# A nanobody against a DUF4440 domain-containing protein

The target was a DUF4440 domain-containing protein: MPTDDDLAIVTDCERALLTGAVRGDRLSAGLLLHEDFHEFGASGVVWDRESILQMMEDEAASGPVDIRAEQLVASGLAPGVVLVTYDSVTPSRRAHRSSVWVRSGGRWQVRHHQGTVVADEAVDGGPGAGAGTGSERTA

The starting nanobody, numbered sequentially along its chain, was: QLQLVESGGGLVQAGGSLRLSCTASGSPVYMGWFRQGPGKEREFVAYIILFIGRTYYADSVKGRFTISRDNAKNTLYLQMNSLKSEDTAVYYCAAVDRNESSEFVWGKGTRVTVSS

Modelled complex:
């Protein structure tokens, strides 16, 4: 089962992926993504490892990244498997998020991510109204 | 492009200390130490994710080994204290520096033998 130190590592890694510095640097972001990474984004777009790396790099090149994680919890599901849940908050929207992290060759890498826009607070006046593509972070 | 040069292995008595070093020629985002004991699979010992700046340890070495980095020399160190016979292994430096790959680049290894 994952230890408290494993949960802390995974928490650090999830939070790092929310920063512009990591998202804008393929080497840093790529360290944290499993080769078989998949995401059902909050916008409804499906991402794999290469497409999410490209999206994050383009996003960071377009301006400052401003994503806050709220109520972030990491929990062990099985040996070498951690679930992270939180709400992501940007100026334009809130989404419920889940990430599955796996131990992979002496490090932790995110294997799967899903986001769901908070329906009653979906910002209908902002750029992300209607859960547009390339939405914050985990699109 | 990334190259790793290891040193510091040797023969030491149980309870003794050794310091391993690994100098990197590139700009890694991950540096760490792994080891492979006789008849065992390679296992991680300690690592640092450079953009996070924290160090991480295997349970078997926690409190006895310390990983550190000298940025001026681009060198990763492993200070091994209170060595035990089960620490006998070939120790490998590993790093990640490829932009599109999460593959480790490995050093050639340095042998540590702990005699009782």
């Amino acid at each position: 089962m994952p230890t408290d130190d494993d949960l802390a590592i995974v928490t650090d890694c999830e939070r790092a992926l929310l920063t512009g510095a990591v998202r804008g640097d393929r080497l840093s972001a790529g360290l944290l993504l499993h080769e078989d990474f998949h995401e059902f984004g909050a916008s409804g777009v499906v991402w794999d490892r290469e497409s999410i790396l490209q999206m994050m790099e383009d996003e960071a090149a377009s301006g400052p990244v401003d994503i806050r994680a709220e109520q972030l919890v990491a929990s062990g599901l099985a040996p070498g498997v951690v679930l992270v849940t939180y709400d992501s908050v940007t100026p334009s929207r809130r989404a419920h998020r889940s990430s599955v992290w796996v131990r992979s060759g002496g490090r932790w890498q995110v294997r799967h991510h899903q986001g769901t826009v908070v329906a009653d607070e979906a910002v209908d006046g902002g750029p992300g109204a209607g859960a547009g593509t390339g939405s914050e972070r985990t699109a | 492009q990334l190259q790793l040069v290891e040193s510091g292995g040797g023969l030491v008595q149980a309870g003794g200390s050794l310091r391993l070093s690994c100098t990197a020629s590139g700009s890694p985002v991950y540096m760490g130490w792994f080891r492979q004991g006789p008849g065992k699979e390679r296992e991680f010992v300690a690592y640092i994710i450079l953009f996070i700046g924290r160090t991480y340890y295997a349970d078997s070495v926690k409190g006895r080994f310390t990983i550190s980095r000298d940025n001026a020399k681009n060198t990763l160190y492993l200070q091994m204290n209170s060595l035990k016979s089960e620490d006998t292994a070939v120790y490998y430096c590993a790093a990640v520096d490829r932009n599109e790959s999460s593959e480790f680049v490995w050093g050639k290894g340095t042998r540590v033998t702990v005699s009782s």

All structures and outcomes were predictions, judged by a computed interface score and untested by experiment.

## The binder loop beside target Leu27

The first candidate carried isoleucine in place of binder Asp97 and was predicted to be advantageous. Either side chain only grazed target Leu27, so the benefit may have come through the neighbors: binder Val96 now rested against that leucine, and Arg98 formed a salt bridge with target Asp25. Although binder Phe104 lost contact with target Gly105, the mutation was kept.

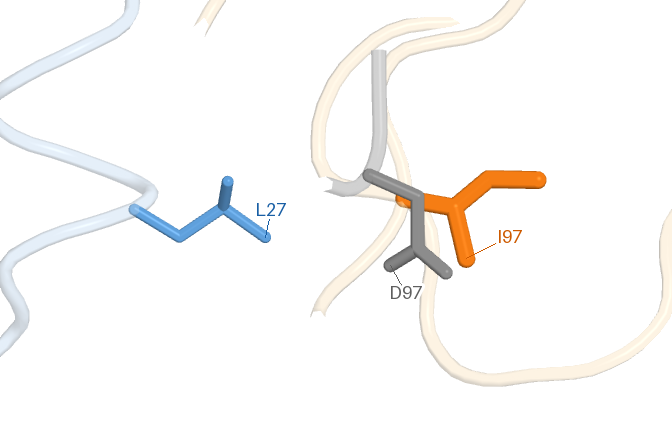
Isoleucine in place of Asp97 near target Leu27, with the old side chain gray, the new one orange and the target blue. Throughout, dashed lines are the polar contacts of just the one model drawn; the text counts only contacts that most of the models share.

Lysine in place of Arg98, with tryptophan in place of Phe104, was inferior by the score to the best design so far. Lysine preserved the salt bridge to target Asp25, and tryptophan hydrogen-bonded to the backbone of target Gly105. However, binder Tyr30 and Phe34 lost their contacts with target Gly106, and binder Val29 left target Leu27, which may have outweighed the gains. The pair was set aside.

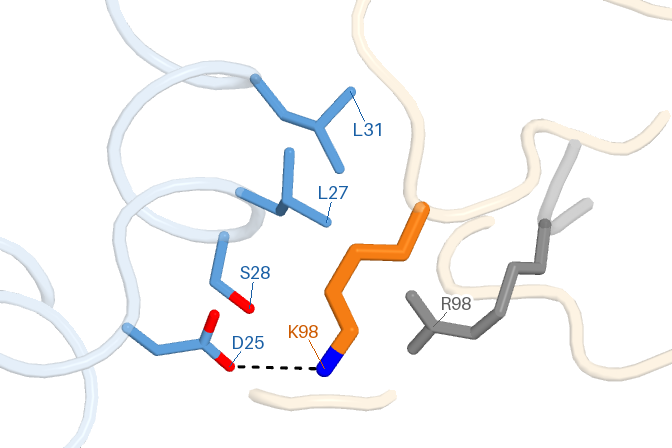
Lysine in place of Arg98 near target Asp25 and Leu27, with the old binder laid onto the new pose.

## Binder positions 47, 51 and 54 and the target helices

Arginine in place of Tyr47 and methionine in place of Phe51 were predicted to be severely damaging and were dropped. Binder Phe51 had lain among target Ala16, Val22, Ser28, Leu31 and Leu32, a largely nonpolar patch suited to an aromatic ring. The candidate could not be placed reliably on the target, so the cost of losing that ring could not be separated from that of the new charge.

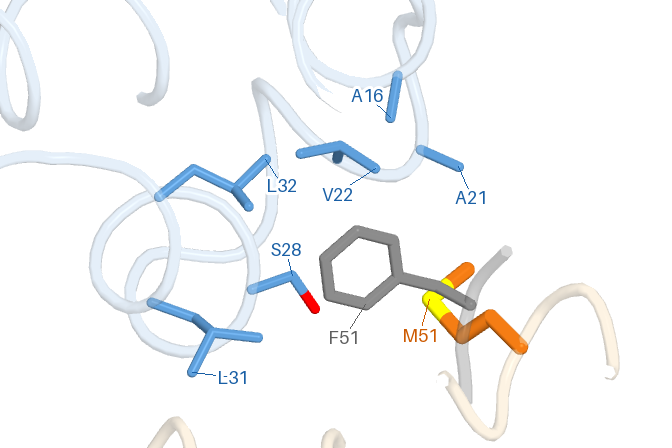
Methionine in place of Phe51, laid onto the earlier pose among target Ala16, Val22, Leu31 and Leu32.

A candidate with phenylalanine in place of Tyr47 and threonine in place of Arg54 was far inferior by the score. It lacked both the tyrosine hydroxyl and the positive charge that had paired with target Asp12. Either loss could have mattered, but no dependable complex emerged, and the best design so far stood.

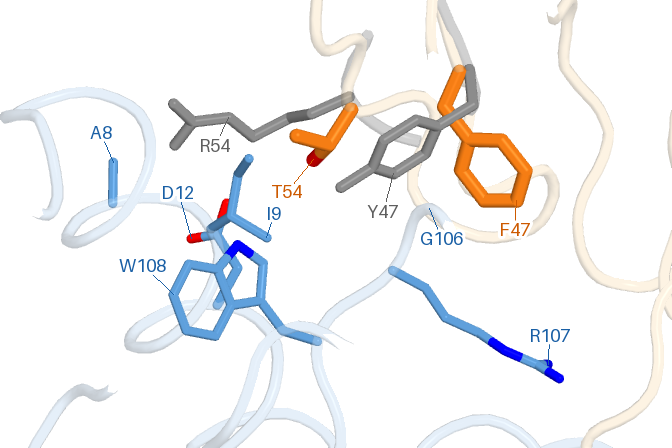
Phenylalanine in place of Tyr47 and threonine in place of Arg54, laid onto the earlier pose near target Ile9, Asp12 and Gly106.

Isoleucine in place of Tyr47, combined with tryptophan in place of Phe51, was predicted to be highly damaging and was rejected. The larger ring may have crowded the patch around target Val22 and Leu32, or branched isoleucine may have substituted poorly for a flat tyrosine. The binding geometry was too uncertain to decide.

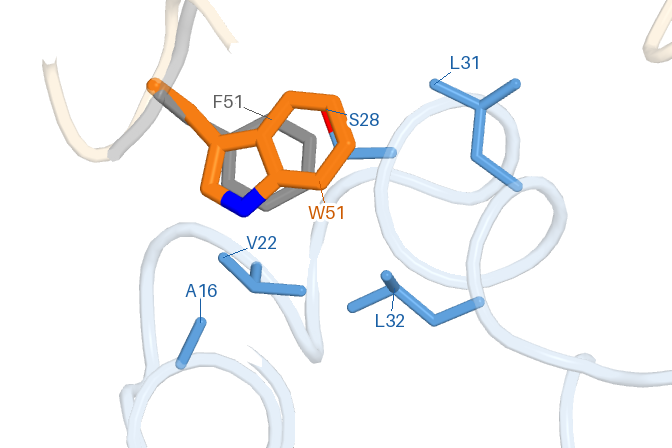
Tryptophan in place of Phe51, with target Ala16, Val22, Ser28, Leu31 and Leu32.

## Contacts around target Leu27 and Arg107

Lysine in place of Arg98 and tyrosine in place of Asn99 gave a candidate superior by the score, and both were retained. Binder Asn99 had had no stable partner, whereas tyrosine lay against target Arg26 and made a backbone hydrogen bond to target Arg49. These contacts plausibly offset the salt bridge to target Asp25, which disappeared, although neither mutation was tested alone.

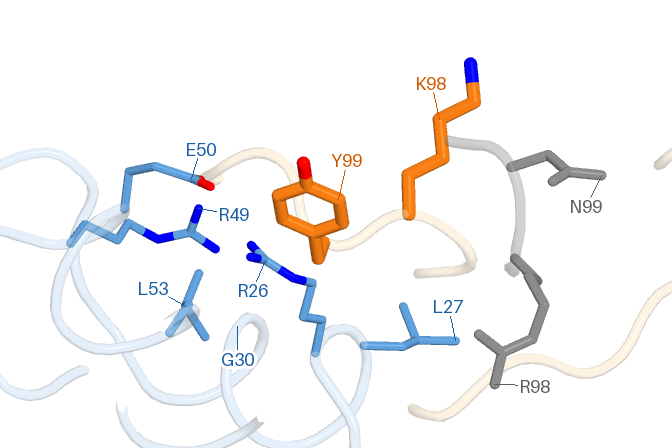
Tyrosine in place of Asn99 and lysine in place of Arg98 near target Arg26, Leu27 and Arg49, with the old binder laid onto the new pose.

Next came alanine in place of Val29, aspartate in place of Ile97 and tryptophan in place of Phe104, together predicted to be advantageous. Tryptophan, whose ring can donate a hydrogen bond, bonded to the backbone of target Gly105. Binder Tyr47 met target Ile9 and took over from Tyr30 in bonding to the backbone of target Gly106, while the small alanine gave up most contact with target Leu27 and Leu31. All three mutations were carried forward. Lys98 and Trp104, earlier inferior as a pair, were now both present, suggesting that their value depended on their surroundings.

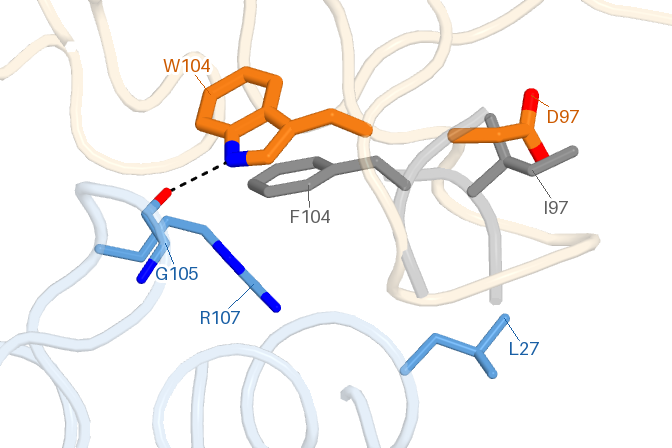
Tryptophan in place of Phe104 and aspartate in place of Ile97, with target Leu27, Gly105 and Arg107.

## The surface around target Ile9 and Asp12

Phenylalanine in place of Tyr47, serine in place of Arg54 and tyrosine in place of Trp104 were far inferior by the score and were discarded. Binder position 47 lost its hold on target Ile9 and Gly106, and serine offered target Asp12 only a hydrogen bond instead of a salt bridge. A new bond from binder Tyr104 to the target Gly106 backbone apparently did not compensate.

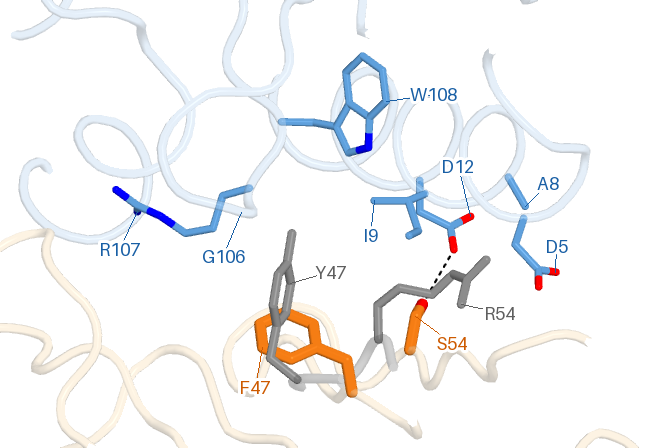
Serine in place of Arg54 and phenylalanine in place of Tyr47 near target Ile9, Asp12 and Gly106.

With tyrosine in place of Ile49 and glycine in place of Tyr99, the predicted effect was severely damaging, and neither was kept. The former residues had touched target Ile9 and Leu27, respectively. Crowding by tyrosine or loosening of the loop by glycine was conceivable, but the prediction offered no trustworthy arrangement to inspect.

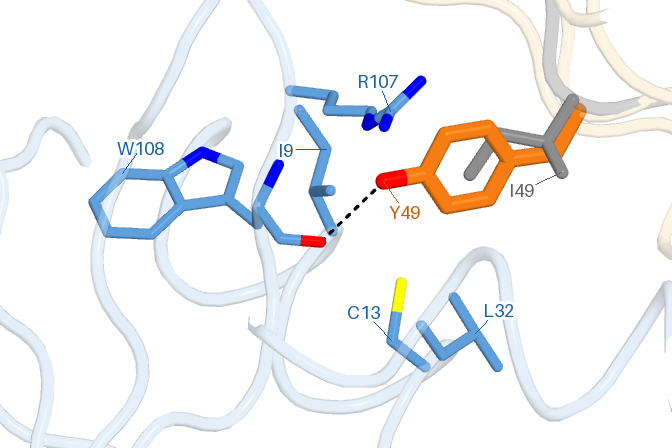
Tyrosine in place of Ile49 near target Ile9, Cys13 and Leu32.

Phenylalanine in place of Tyr47, this time with glutamine in place of Arg54, proved inferior by the score. Phenylalanine still met target Ile9 but had no hydroxyl for target Gly106, and neutral glutamine hardly reached target Asp12. Binder Tyr56 also switched its hydrogen bond from target Asp6 to Asp12. The weakened polar network probably contributed, and the best design so far was unchanged.

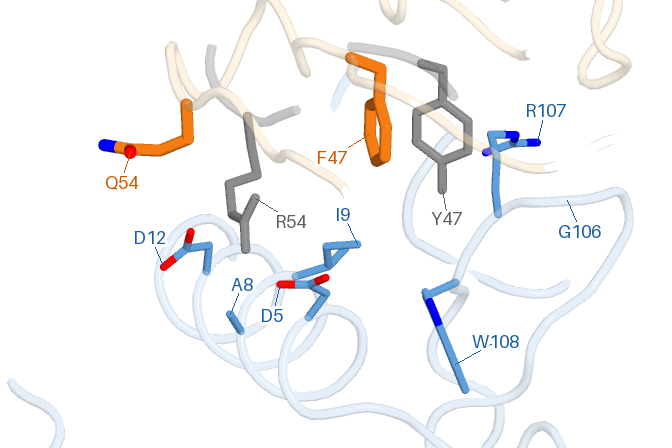
Phenylalanine in place of Tyr47 and glutamine in place of Arg54 near target Ile9, Asp12 and Gly106.

Aspartate in place of Tyr30 and leucine in place of both Ile52 and Tyr56 were predicted to be strongly damaging and went no further. Binder Tyr30 had covered target Leu31 and Arg107, Ile52 had met target Cys13 and Ala16, and Tyr56 had hydrogen-bonded to target Asp6 and Trp108, as a leucine side chain cannot. Without a credible placement of the nanobody, no single cause could be identified.

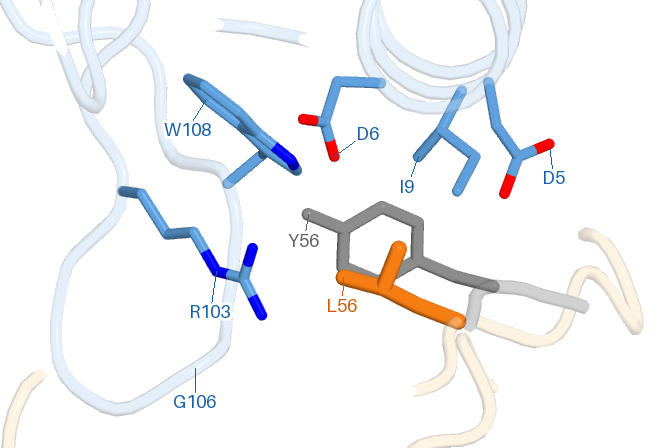
Leucine in place of Tyr56 near target Asp6, Ile9 and Trp108.

## Across the interface, from target Leu27 to Asp12

A candidate bearing valine in place of Ala29, asparagine in place of Tyr99 and aspartate in place of Ser102 was far inferior by the score and was abandoned. Aspartate kept the backbone hydrogen bond to target Arg107 but gained no salt bridge, and asparagine only brushed target Leu27. Binder Tyr47 also disengaged from target Ile9 and Gly106, so the harm may have spread beyond the mutated sites.

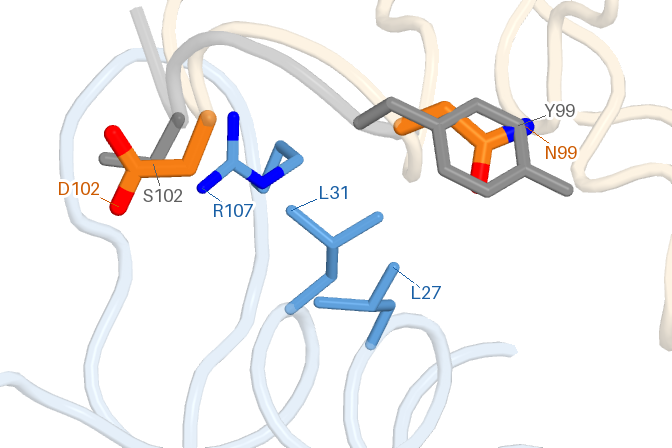
Aspartate in place of Ser102 and asparagine in place of Tyr99, with target Leu27, Leu31 and Arg107.

Methionine in place of Ile52, asparagine in place of Tyr56 and threonine in place of Tyr99 were predicted to be damaging and were not adopted. Methionine added a contact with target Asp12, but the short asparagine kept only target Ile9, losing the bonds to Asp6 and Trp108. Threonine merely skimmed target Leu27 and Leu31. The lost reach at position 56 was a plausible, unisolated cause.

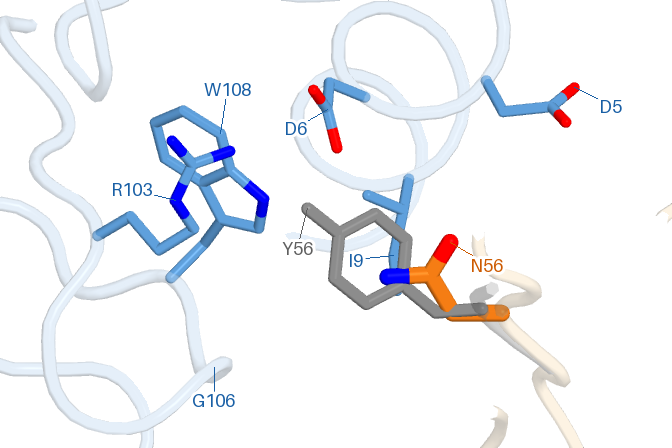
Asparagine in place of Tyr56 near target Asp6, Ile9 and Trp108.

Isoleucine in place of Val96, with arginine in place of Tyr99, was superior by the score and became the best design so far. One carbon larger than valine, isoleucine settled against target Leu31 and Arg107, which valine had scarcely reached. Arginine made less contact with target Leu27 than tyrosine had, while binder Lys98 gained a hydrogen bond to target Ser28. Closer packing may have helped, but the credit belonged to the pair.

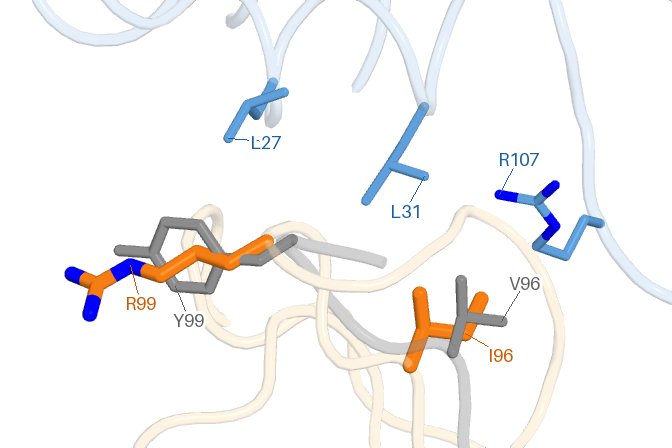
Isoleucine in place of Val96 and arginine in place of Tyr99, with target Leu27, Leu31 and Arg107.

Glycine in place of Arg54 and asparagine in place of Glu100 were predicted to be tolerated, scoring about the same, and were not carried forward. Binder position 100 had no lasting contact either way. The salt bridge to target Asp12 vanished, but binder Ile52 and Tyr56 engaged that aspartate, perhaps compensating. This cast suspicion on the loss of Tyr47 in earlier candidates that changed both 47 and 54, although its bond to target Gly106 also disappeared here without evident cost.

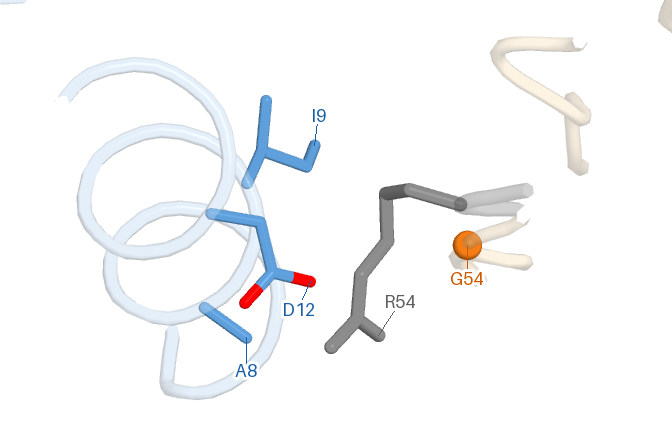
Glycine in place of Arg54, with target Ala8, Ile9 and Asp12.

## The interface as a whole

The best design overall came from the candidate that introduced Ile96 and Arg99. Far superior to the start by the score, and with a confidently predicted interface, it also differed from the start in carrying Ala29, Lys98 and Trp104.

Its sequence was: QLQLVESGGGLVQAGGSLRLSCTASGSPAYMGWFRQGPGKEREFVAYIILFIGRTYYADSVKGRFTISRDNAKNTLYLQMNSLKSEDTAVYYCAAIDKRESSEWVWGKGTRVTVSS

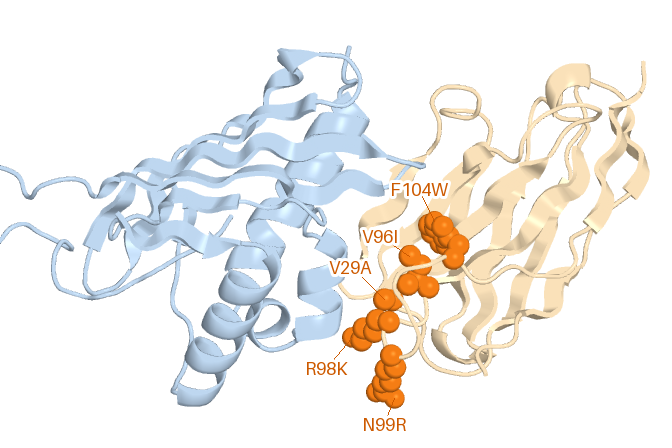
The final complex, with the target pale blue, the binder pale orange and side chains that differ from the start as orange spheres.

The predictions favored a binder that covered the target's helices with aromatic and branched nonpolar side chains: Phe51 against target Val22 and Leu32, Ile49 against target Ile9, Ile52 against target Cys13 and Ala16, and Tyr30 and Ile96 against target Leu31 and Arg107. Tyrosines at binder positions 47 and 56 combined packing with hydrogen bonds, the first to the target Gly106 backbone and the second to target Asp6, Arg103 and Trp108. Binder Trp104 lay against target Arg107. Positive residues at 54 and 98 complemented target Asp12 and Asp25, though neither salt bridge appeared indispensable, and the favored designs came to hold a large residue, tyrosine or arginine, at 99.

The predictions disfavored every candidate that replaced binder Tyr47, Phe51 or Tyr56, as well as those with tyrosine at 49 or aspartate at 30 or 102. Each of those mutations came with others, so the case for avoiding them rested on combinations, and it recurred most often for the loss of Tyr47.